# Reading a Helix-and-Loop Surface: A Minibinder Against an RPAP2-like Phosphatase

## The target and its site

The target is a putative RNA polymerase II subunit B1 CTD phosphatase, an RPAP2 homolog from the spider Uloborus diversus; the sequence shown may be one domain of it. Enzymes of this family remove phosphate from the tail of RNA polymerase II's largest subunit.

Target sequence: MDETEKTRKQMQIFAAREKILKIKKIVFKIIEEMLEKEISEDWFLENCPKLCTTEYEDVIVERSIDRLCGYPLCSNSIKQVKKQIYHICCLDNKVYDLTERKYFCSSECFKASNILKHQLSSLPLYMSCKSF

The binder is an 88-residue minibinder.

Starting design: NSEEDEKGVQLTLNIAEMTMLFLAANGLLKGLSTMDMDKVLDIVFELIIKYLVEADTNDEEEVKRTTQKIKEDAKERVKELREEIANQ

Predicted complex (target, then binder):
């Protein structure tokens, strides 16, 4: 196969990668918008399904840096959360996630967020090719 | 020509998707940060360039073999990435 055909294939591969990167930029913009104190419910319901579980968890943590409730539709303030995600209980040797609730202003927001989070894809949109 | 170029782009996207689904099915994407998932994407495209540029993409059996090679190498490369992350 000659070098001209190899160059053409490389350009096709580059173009495919660029399509994926555009999707990544769209998702990044959605994440940025979810960090705002006030967001539209209609906008949130339209765009939240475009996030995977990991990206949504990043939103929760990033909101806590600004002392906002982790649930994006909630504008309540929270106390600053220390960076300690898990505790180990020596009595029963189980790992307990004692800090996850602290990202939320209330048990109600915590439960609502978990219901939503468990419906999200495990893969980022740009890795699943569903929007291609 | 433009039609051939679009077919090559779509083939690349299909191989990337199949590789990502294979990695997910093997548990290799579980627990990765957004930054580390970006590194996985880079690995997959490195392998696509390595193998697909040299392949006869008009030969369906060669495309299947190439896709399998990409999947297998991606599995090993992502295992190495996960080991690096664990040692940080």
């Amino acid at each position: 196969m000659d070098e001209t055909e190899k160059t053409r294939k490389q350009m096709q591969i580059f173009a495919a990668r660029e399509k994926i990167l555009k999707i990544k930029k769209i998702v990044f913009k959605i994440i940025e918008e979810m960090l705002e104190k006030e967001i539209s419910e209609d906008w949130f319901l339209e765009n939240c399904p475009k996030l995977c579980t990991t990206e949504y968890e990043d939103v929760i943590v990033e909101r806590s840096i600004d002392r906002l409730c982790g649930y994006p539709l909630c504008s309540n303030s929270i106390k600053q959360v220390k960076k300690q995600i898990y505790h180990i209980c020596c009595l029963d040797n189980k790992v307990y996630d004692l800090t996850e609730r602290k990202y939320f202003c209330s048990s109600e927001c915590f439960k609502a967020s978990n219901i939503l989070k468990h419906q999200l894809s495990s893969l980022p949109l740009y890795m699943s090719c569903k929007s291609f | 020509n433009s039609e051939e170029d679009e077919k090559g782009v779509q083939l690349t996207l299909n191989i990337a998707e199949m590789t990502m689904l294979f990695l997910a099915a093997n548990g290799l994407l579980k627990g990765l940060s957004t930054m580390d998932m970006d590194k996985v994407l880079d690995i997959v495209f490195e392998l696509i360039i390595k193998y697909l540029v040299e392949a006869d993409t008009n030969d369906e059996e060669e495309v299947k073999r190439t896709t399998q090679k990409i999947k297998e190498d991606a599995k090993e490369r992502v295992k190495e990435l996960r080991e690096e992350i664990a040692n940080q």

All structures and binding outcomes described here were computed, not measured, and whether any of these designs binds in reality is unknown.

The site has two parts. One is a long target helix on which Ile13, Ala16 and Ile20 form a nonpolar strip, flanked by basic residues such as Lys6, Arg8, Lys9, Arg17 and Lys24. The other lies near the target's carboxy-terminal end, where Leu123, Pro124, Met127, Ser128 and Cys129 offer a smaller, mostly nonpolar patch. The binder lays two helices against this surface: helix 1 from its amino-terminal part, and helix 2 from its middle.

## The amino-terminal end and the Arg17 contact

Trial 1 combined Asn1Leu, Glu4Pro, Leu29Phe and Asp42Glu. In the starting design, the backbone of Asn1 hydrogen-bonded to the target's Arg8, and Glu4, on helix 1, formed a salt bridge with that same arginine while sitting close to the target's Glu5. Leu29, in a loop, packed against the target's Leu123. Asp42, on helix 2, paired with the target's Arg17. Predicted affinity decreased greatly, and the starting design remained the working design. The model could not place the variant with confidence, so its new contacts cannot be read. One possible factor is proline, which fits poorly inside a helix, but four swaps came together and none can be singled out.

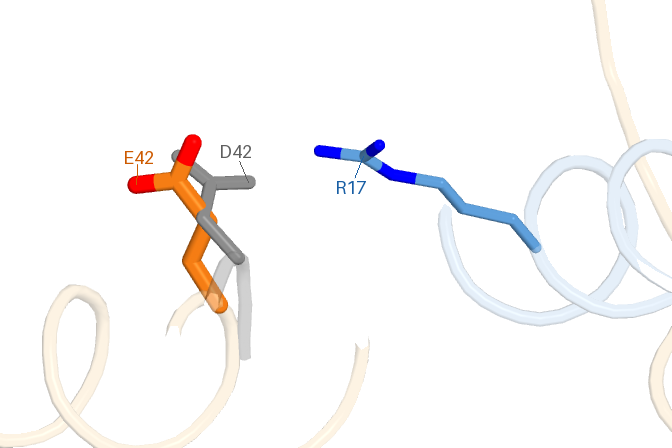
Asp42Glu near the target's Arg17, with the variant laid onto the earlier design's pose; the old side chain is gray, the new one orange and the target's residues blue. Dashes in these pictures mark polar contacts in a single prediction; the discussion ignores those that don't recur across predictions.

Trial 2 paired Asp42Ser with Val53Ala, both on helix 2. Asp42 held its salt bridge with the target's Arg17, while Val53 packed on the target's Lys6 and Gln10. The variant was predicted to bind far worse, and the working design stayed as it was. The binder settled in a different pose: Ser42 packed on the target's Gln84 and Tyr86 and hydrogen-bonded to the backbone of Ile85 and Tyr86, while Ala53 had no lasting contact. Serine carries no charge to pair with Arg17, which may have weakened the original placement, though the smaller Ala53 could also have contributed.

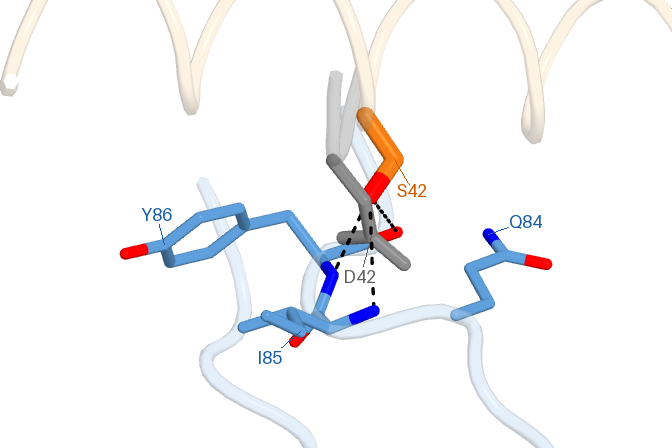
Asp42Ser beside the target's Gln84, Ile85 and Tyr86, with the old binder laid onto the new pose.

## The nonpolar strip between the helices

Trial 3 brought Ala16Val and Leu21Lys, both on helix 1. Ala16 had no lasting contact with the target, and Leu21 only grazed the target's Leu123. This variant ranked higher and became the working design. Val16 now packed on the target's Ile20, while Lys21 stayed as marginal as the leucine before it. Elsewhere, Leu13 gained contact with the target's Cys129, but Met37 lost Pro124 and Leu41 lost Ile20. The added nonpolar bulk of valine beside an isoleucine is a likely contributor, though the two swaps were not tested apart.

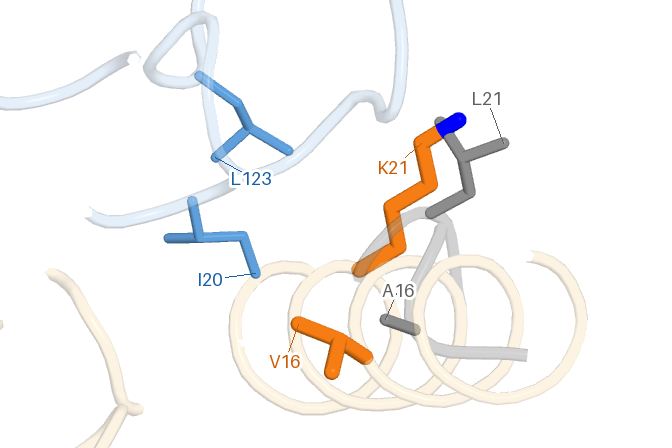
Leu21Lys and Ala16Val near the target's Ile20 and Leu123.

Trial 4 made four swaps: Leu13Val, Phe45Tyr, Val53Ile and Asp56Tyr. Leu13, on helix 1, packed on the target's Ala16, Ile20 and Cys129. Phe45, on helix 2, covered the target's Ile13, Ala16, Arg17 and Ile20. Val53 lay against the target's Lys6 and Gln10, and Asp56, in the loop beyond helix 2, was only marginally near Met1 and Lys9. There was a large predicted loss, and the variant was set aside. The pose shifted. Val13 kept only Ala16 and Tyr45 only Arg17, whereas Ile53 added Lys9 and Ile13 to its earlier partners; Tyr56 stayed marginal. Losing nonpolar cover over the strip probably outweighed the gain at 53, but the swaps cannot be separated.

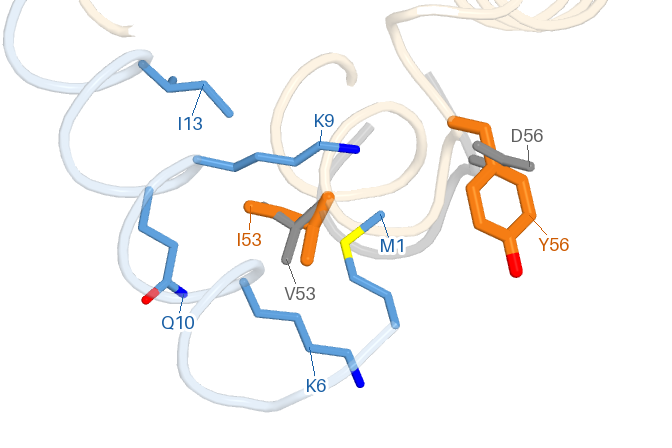
Val53Ile and Asp56Tyr near the target's Met1, Lys6, Lys9, Gln10 and Ile13.

Trial 5 joined Asp5Glu to Val16Asp, both on helix 1. Asp5 formed a salt bridge with the target's Arg8 and a hydrogen bond to its Gln12; Val16 packed on the target's Ile20. The variant ranked far lower and was not adopted. No trustworthy placement emerged, so no new contacts can be described. A charged aspartate is a poor match for the nonpolar Ile20, which plausibly hurt, although Asp5Glu may have played a part.

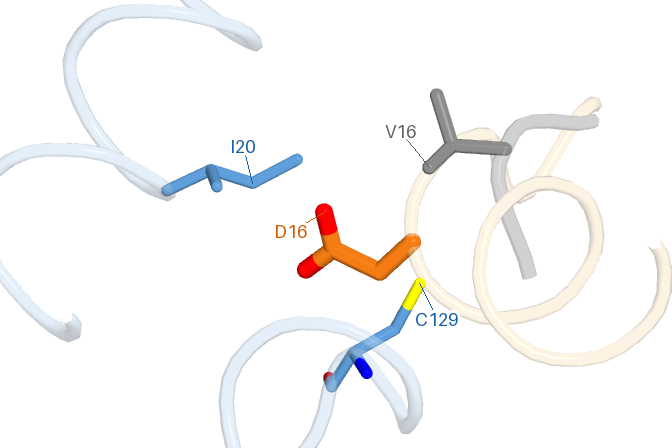
Val16Asp near the target's Ile20 and Cys129, with the variant laid onto the earlier design's pose.

## Around Glu17 and Phe45

Trial 6 combined Glu17Asp on helix 1 with Asp56Gln in the loop after helix 2. Glu17 packed on the target's Met127, Ser128 and Cys129, while Asp56 made only slight contact with Met1 and Lys9. Predicted affinity fell sharply, so the working design did not change. Asp17 merely grazed its three former partners. Gln56 gained a hydrogen bond to the backbone of Met1, but Val16 lost Ile20, and the backbone of Ala55 lost its hydrogen bond to Lys9. Aspartate's shorter side chain may explain the weaker contact at 17; the size of the loss remains unexplained.

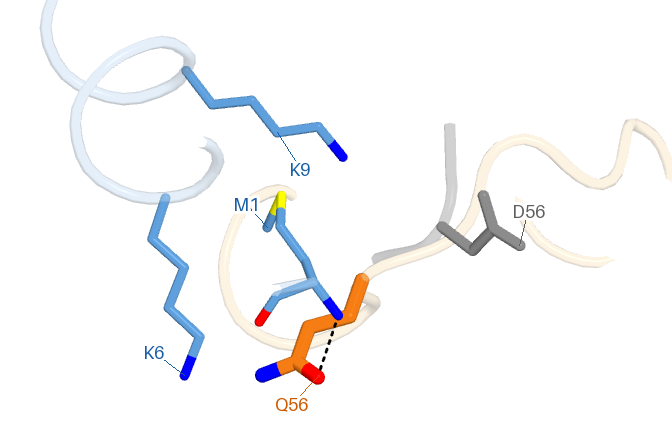
Asp56Gln near the target's Met1, Lys6 and Lys9, with the old binder laid onto the new pose.

Trial 7 tested Gly8Arg on helix 1 with Phe45Leu on helix 2. Gly8 was only marginally in contact with the target's Gln12, while Phe45 packed on the target's Ile13, Ala16, Arg17 and Ile20. The result was a plain predicted loss, and the working design was retained. The binder's new Arg8 formed a salt bridge with the target's Glu5 and packed on Lys9 and Gln12, but it also sat near the target's own Arg8, a like charge. Leu45 kept only Arg17. Asp5 now packed on Gln12 and Leu41 on Ile20, yet Asp42 lost its salt bridge with Arg17. Leucine's smaller, non-aromatic side chain may cover the strip less well, though Gly8Arg clouds that reading.

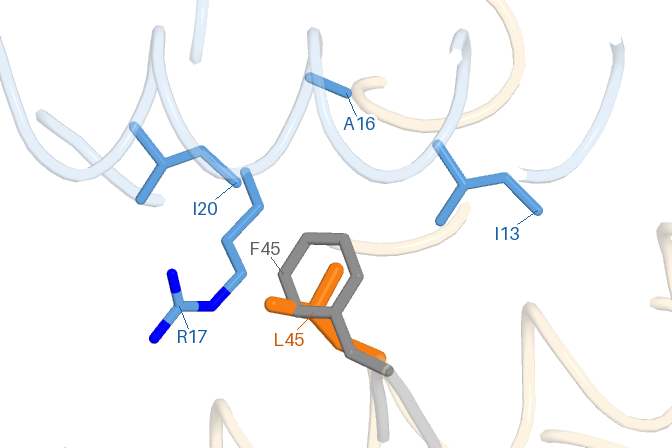
Phe45Leu near the target's Ile13, Ala16, Arg17 and Ile20.

Trial 8 returned to helix 1 with Glu17Met and Met20Val. Glu17 packed on the target's Met127, Ser128 and Cys129, and Met20 on Met127. Predicted affinity was essentially unchanged, and the variant was not carried forward. Met17 kept only Cys129, while Val20 reached both Leu123 and Met127; Val16 lost Ile20. The contact gained at 20 may have offset those lost elsewhere.

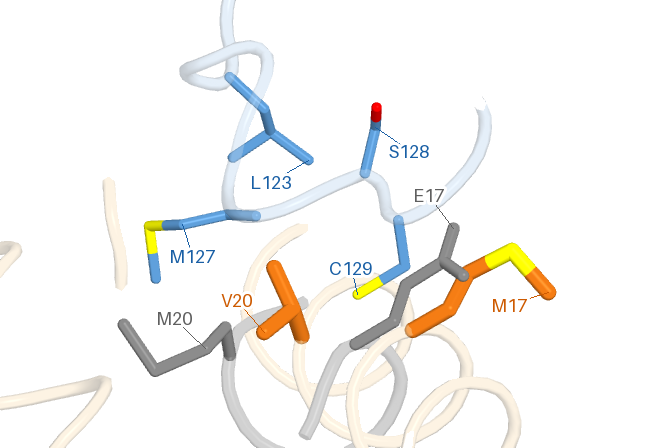
Glu17Met and Met20Val near the target's Leu123, Met127, Ser128 and Cys129.

## The Lys6 end and the Ile13 contacts

Trial 9 moved to the end of helix 2 with Glu54Arg, and to the loop beyond it with Thr57Asn. Glu54 formed a salt bridge with the target's Lys6; Thr57 only brushed Lys9. The variant ranked level with the working design, which was kept. Arg54 now placed a like charge near Lys6. Asn57 hydrogen-bonded to Lys9, and the backbones of Leu52 and Val53 each gained a hydrogen bond to that same lysine. These new polar contacts may have compensated for the lost salt bridge.

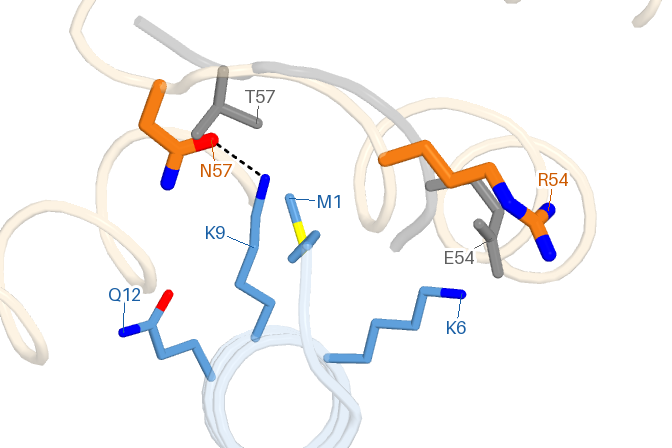
Glu54Arg and Thr57Asn near the target's Met1, Lys6, Lys9 and Gln12.

Trial 10 put Phe45Tyr together with Ile48Gly, both on helix 2. Phe45 packed on the target's Ile13, Ala16, Arg17 and Ile20, and Ile48 also packed on Ile13. The variant was predicted to bind worse, leaving the working design in place. Tyr45 retained Ala16, Arg17 and Ile20 but not Ile13, which Gly48 scarcely reached; Val16 also lost Ile20. Glycine has no side chain with which to cover Ile13, a likely part of the loss, but the share owed to tyrosine is unknown.

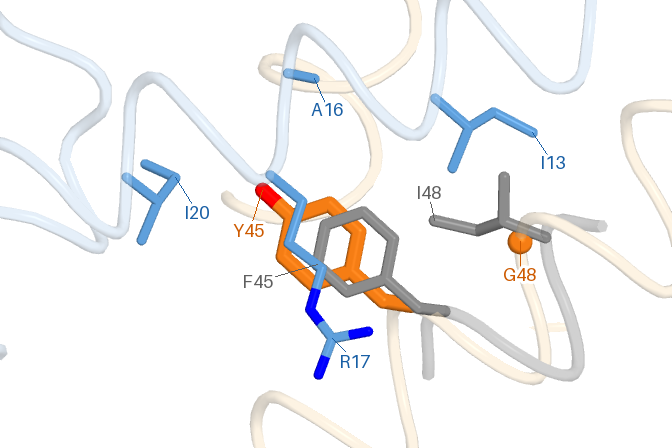
Phe45Tyr and Ile48Gly near the target's Ile13, Ala16, Arg17 and Ile20.

## The Met127 patch and its neighbors

Trial 11 changed two methionines: Met20Ala on helix 1 and Met37Leu on helix 2. Both packed on the target's Met127. Predicted affinity increased, and this variant became the new working design. Ala20 touched Leu123 as well as Met127, while Leu37 packed on Thr54 and Pro124 instead. Thr34 gained a hydrogen bond to the target's Asp58 and Leu41 regained Ile20, though Phe45 lost Ala16. The broader set of contacts fits the gain, but it does not show which swap mattered more.

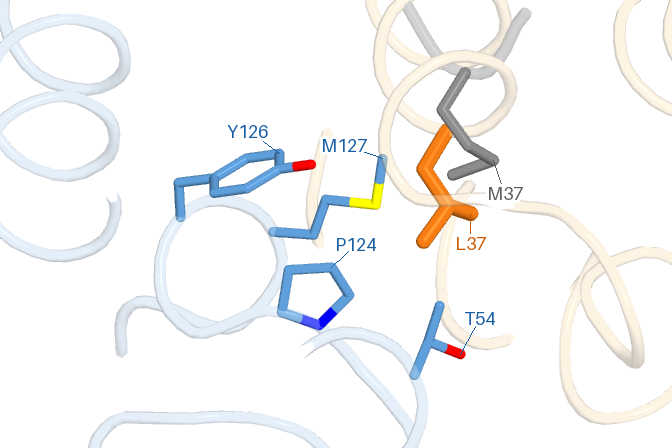
Met37Leu near the target's Thr54, Pro124, Tyr126 and Met127.

Trial 12 combined Glu17Arg with Glu54Asp. Glu17 now packed only on the target's Ser128, while Glu54 both packed on Lys6 and formed a salt bridge with it. The outcome was about even, and the working design stood. Arg17 still packed on Ser128, and Asp54 kept the salt bridge but not the packing. With so little change in contact, a level result is unsurprising.

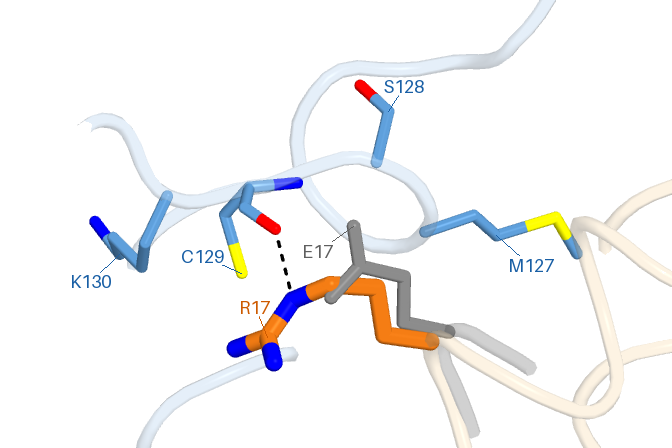
Glu17Arg near the target's Met127, Ser128, Cys129 and Lys130.

Trial 13 set Ala20Ile on helix 1 beside Asp38Asn on helix 2. Ala20 packed on the target's Leu123 and Met127; Asp38 formed a salt bridge with Lys24. There was no clear predicted gain or loss, and neither swap was kept. Ile20 touched only Met127, while Asn38 hydrogen-bonded to Lys24 and Tyr126. Elsewhere, Glu17 exchanged Ser128 for Cys129, Leu29 gained Leu123 and Phe45 gained Ala16, but Val16 and Leu41 both lost Ile20. Asparagine's polar contacts may have partly replaced the lost charge pairing.

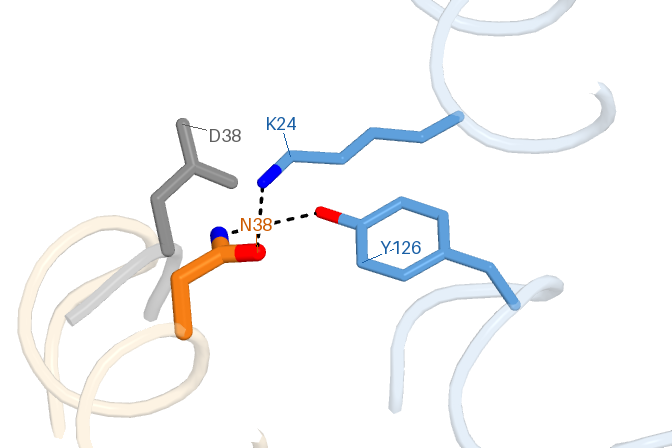
Asp38Asn near the target's Lys24 and Tyr126.

## Both ends of the helix pair

Trial 14 made Asn1Tyr at the binder's amino terminus and Ile49Met on helix 2. The backbone of Asn1 hydrogen-bonded to the target's Arg8, and Ile49 packed on Ile13. The variant ranked about the same, so the working design was unchanged. Tyr1 lost that hydrogen bond and lay only marginally near Ala15. Met49 kept Ile13 and added Gln10, while Phe45 gained Ala16. Methionine is also nonpolar, which fits its keeping Ile13.

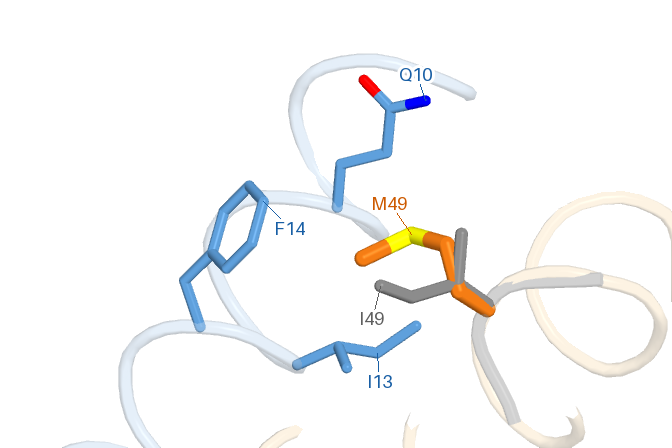
Ile49Met near the target's Gln10, Ile13 and Phe14.

Trial 15 paired Val9Ile on helix 1 with Glu54Asp on helix 2. Val9 packed on the target's Gln12, Ala16 and Lys19; Glu54 packed on Lys6 and formed a salt bridge with it. Predicted binding barely moved, and the working design was kept. Ile9 held all three contacts and added Ala15, whereas Asp54 again kept only the salt bridge. Isoleucine's slight extra bulk probably accounts for the added contact, without a visible benefit overall.

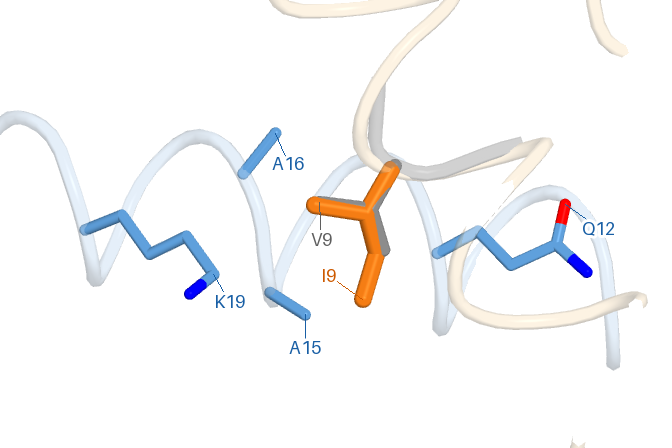
Val9Ile near the target's Gln12, Ala15, Ala16 and Lys19.

Trial 16 introduced Ala24Leu on helix 1 and Asp38Glu, Val53Pro and Glu54Tyr on helix 2. Ala24 was marginally near the target's Leu123, and Asp38 formed a salt bridge with Lys24. Val53 packed on Lys6 and Gln10, while Glu54 packed on and paired with Lys6. The variant ranked higher and replaced the working design. Leu24 packed on Ser122 and Leu123. Glu38 kept its salt bridge and also packed on Lys24 and Phe28. Pro53 exchanged Lys6 for Ile13, and Tyr54 still packed on Lys6 without the charge pairing. Glu4 regained its salt bridge with Arg8, Thr34 reached Phe28, and Leu52 packed on Ile13. Leucine's larger nonpolar surface at 24 is one plausible contributor among four joint swaps.

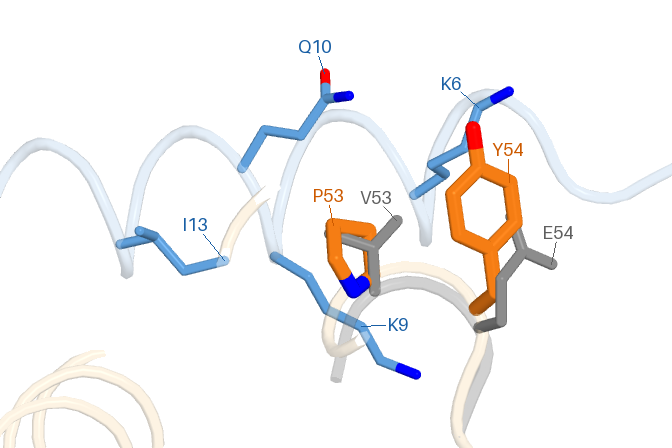
Val53Pro and Glu54Tyr near the target's Lys6, Lys9, Gln10 and Ile13.

## The assembled interface

The variant from trial 16 was the best design overall, with a large predicted gain over the starting design. It carries Ala16Val, Met20Ala, Leu21Lys, Ala24Leu, Met37Leu, Asp38Glu, Val53Pro and Glu54Tyr.

Final design: NSEEDEKGVQLTLNIVEMTAKFLLANGLLKGLSTMDLEKVLDIVFELIIKYLPYADTNDEEEVKRTTQKIKEDAKERVKELREEIANQ

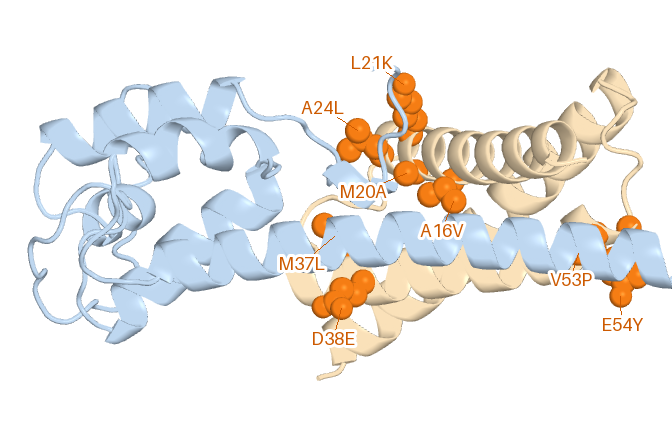
The whole final complex, with the target pale blue, the binder pale orange and the side chains that differ from the start shown as orange spheres.

## What this target wants from a binder

The predictions favor nonpolar side chains along the target's Ile13, Ala16 and Ile20. Leu13, Val16, Leu41, Phe45, Ile48, Ile49 and Leu52 supply them in the final design. Valine at 16 arrived with a gain, and aspartate there with a large loss. Phenylalanine looks best kept at 45: every variant with tyrosine or leucine there ranked lower, though always alongside other swaps. Methionine at 49 and isoleucine at 9 appeared tolerable.

Around this strip, acidic side chains suit the basic rim. Asp5 faces Arg8 and Asp42 faces Arg17; both variants altered at 42 fared far worse, but neither tested it alone. Position 38 favors glutamate, although asparagine came out about even. At 54, the salt bridge with Lys6 seems dispensable, since arginine left the ranking level and tyrosine was part of a gain.

Near Leu123, Pro124 and Met127, the predictions favor modest nonpolar residues: alanine at 20, leucine at 24 and leucine at 37. Position 17 tolerated methionine and arginine, while the shorter aspartate accompanied a large loss.

The main things to avoid are charge facing Ile20, lost nonpolar cover over Ile13, and disturbance of Asp42. Proline needs caution: it accompanied a large loss at 4, early in helix 1, yet a gain at 53, near the end of helix 2. Most swaps were tested together, so these lessons are best treated as hypotheses to be tested one change at a time.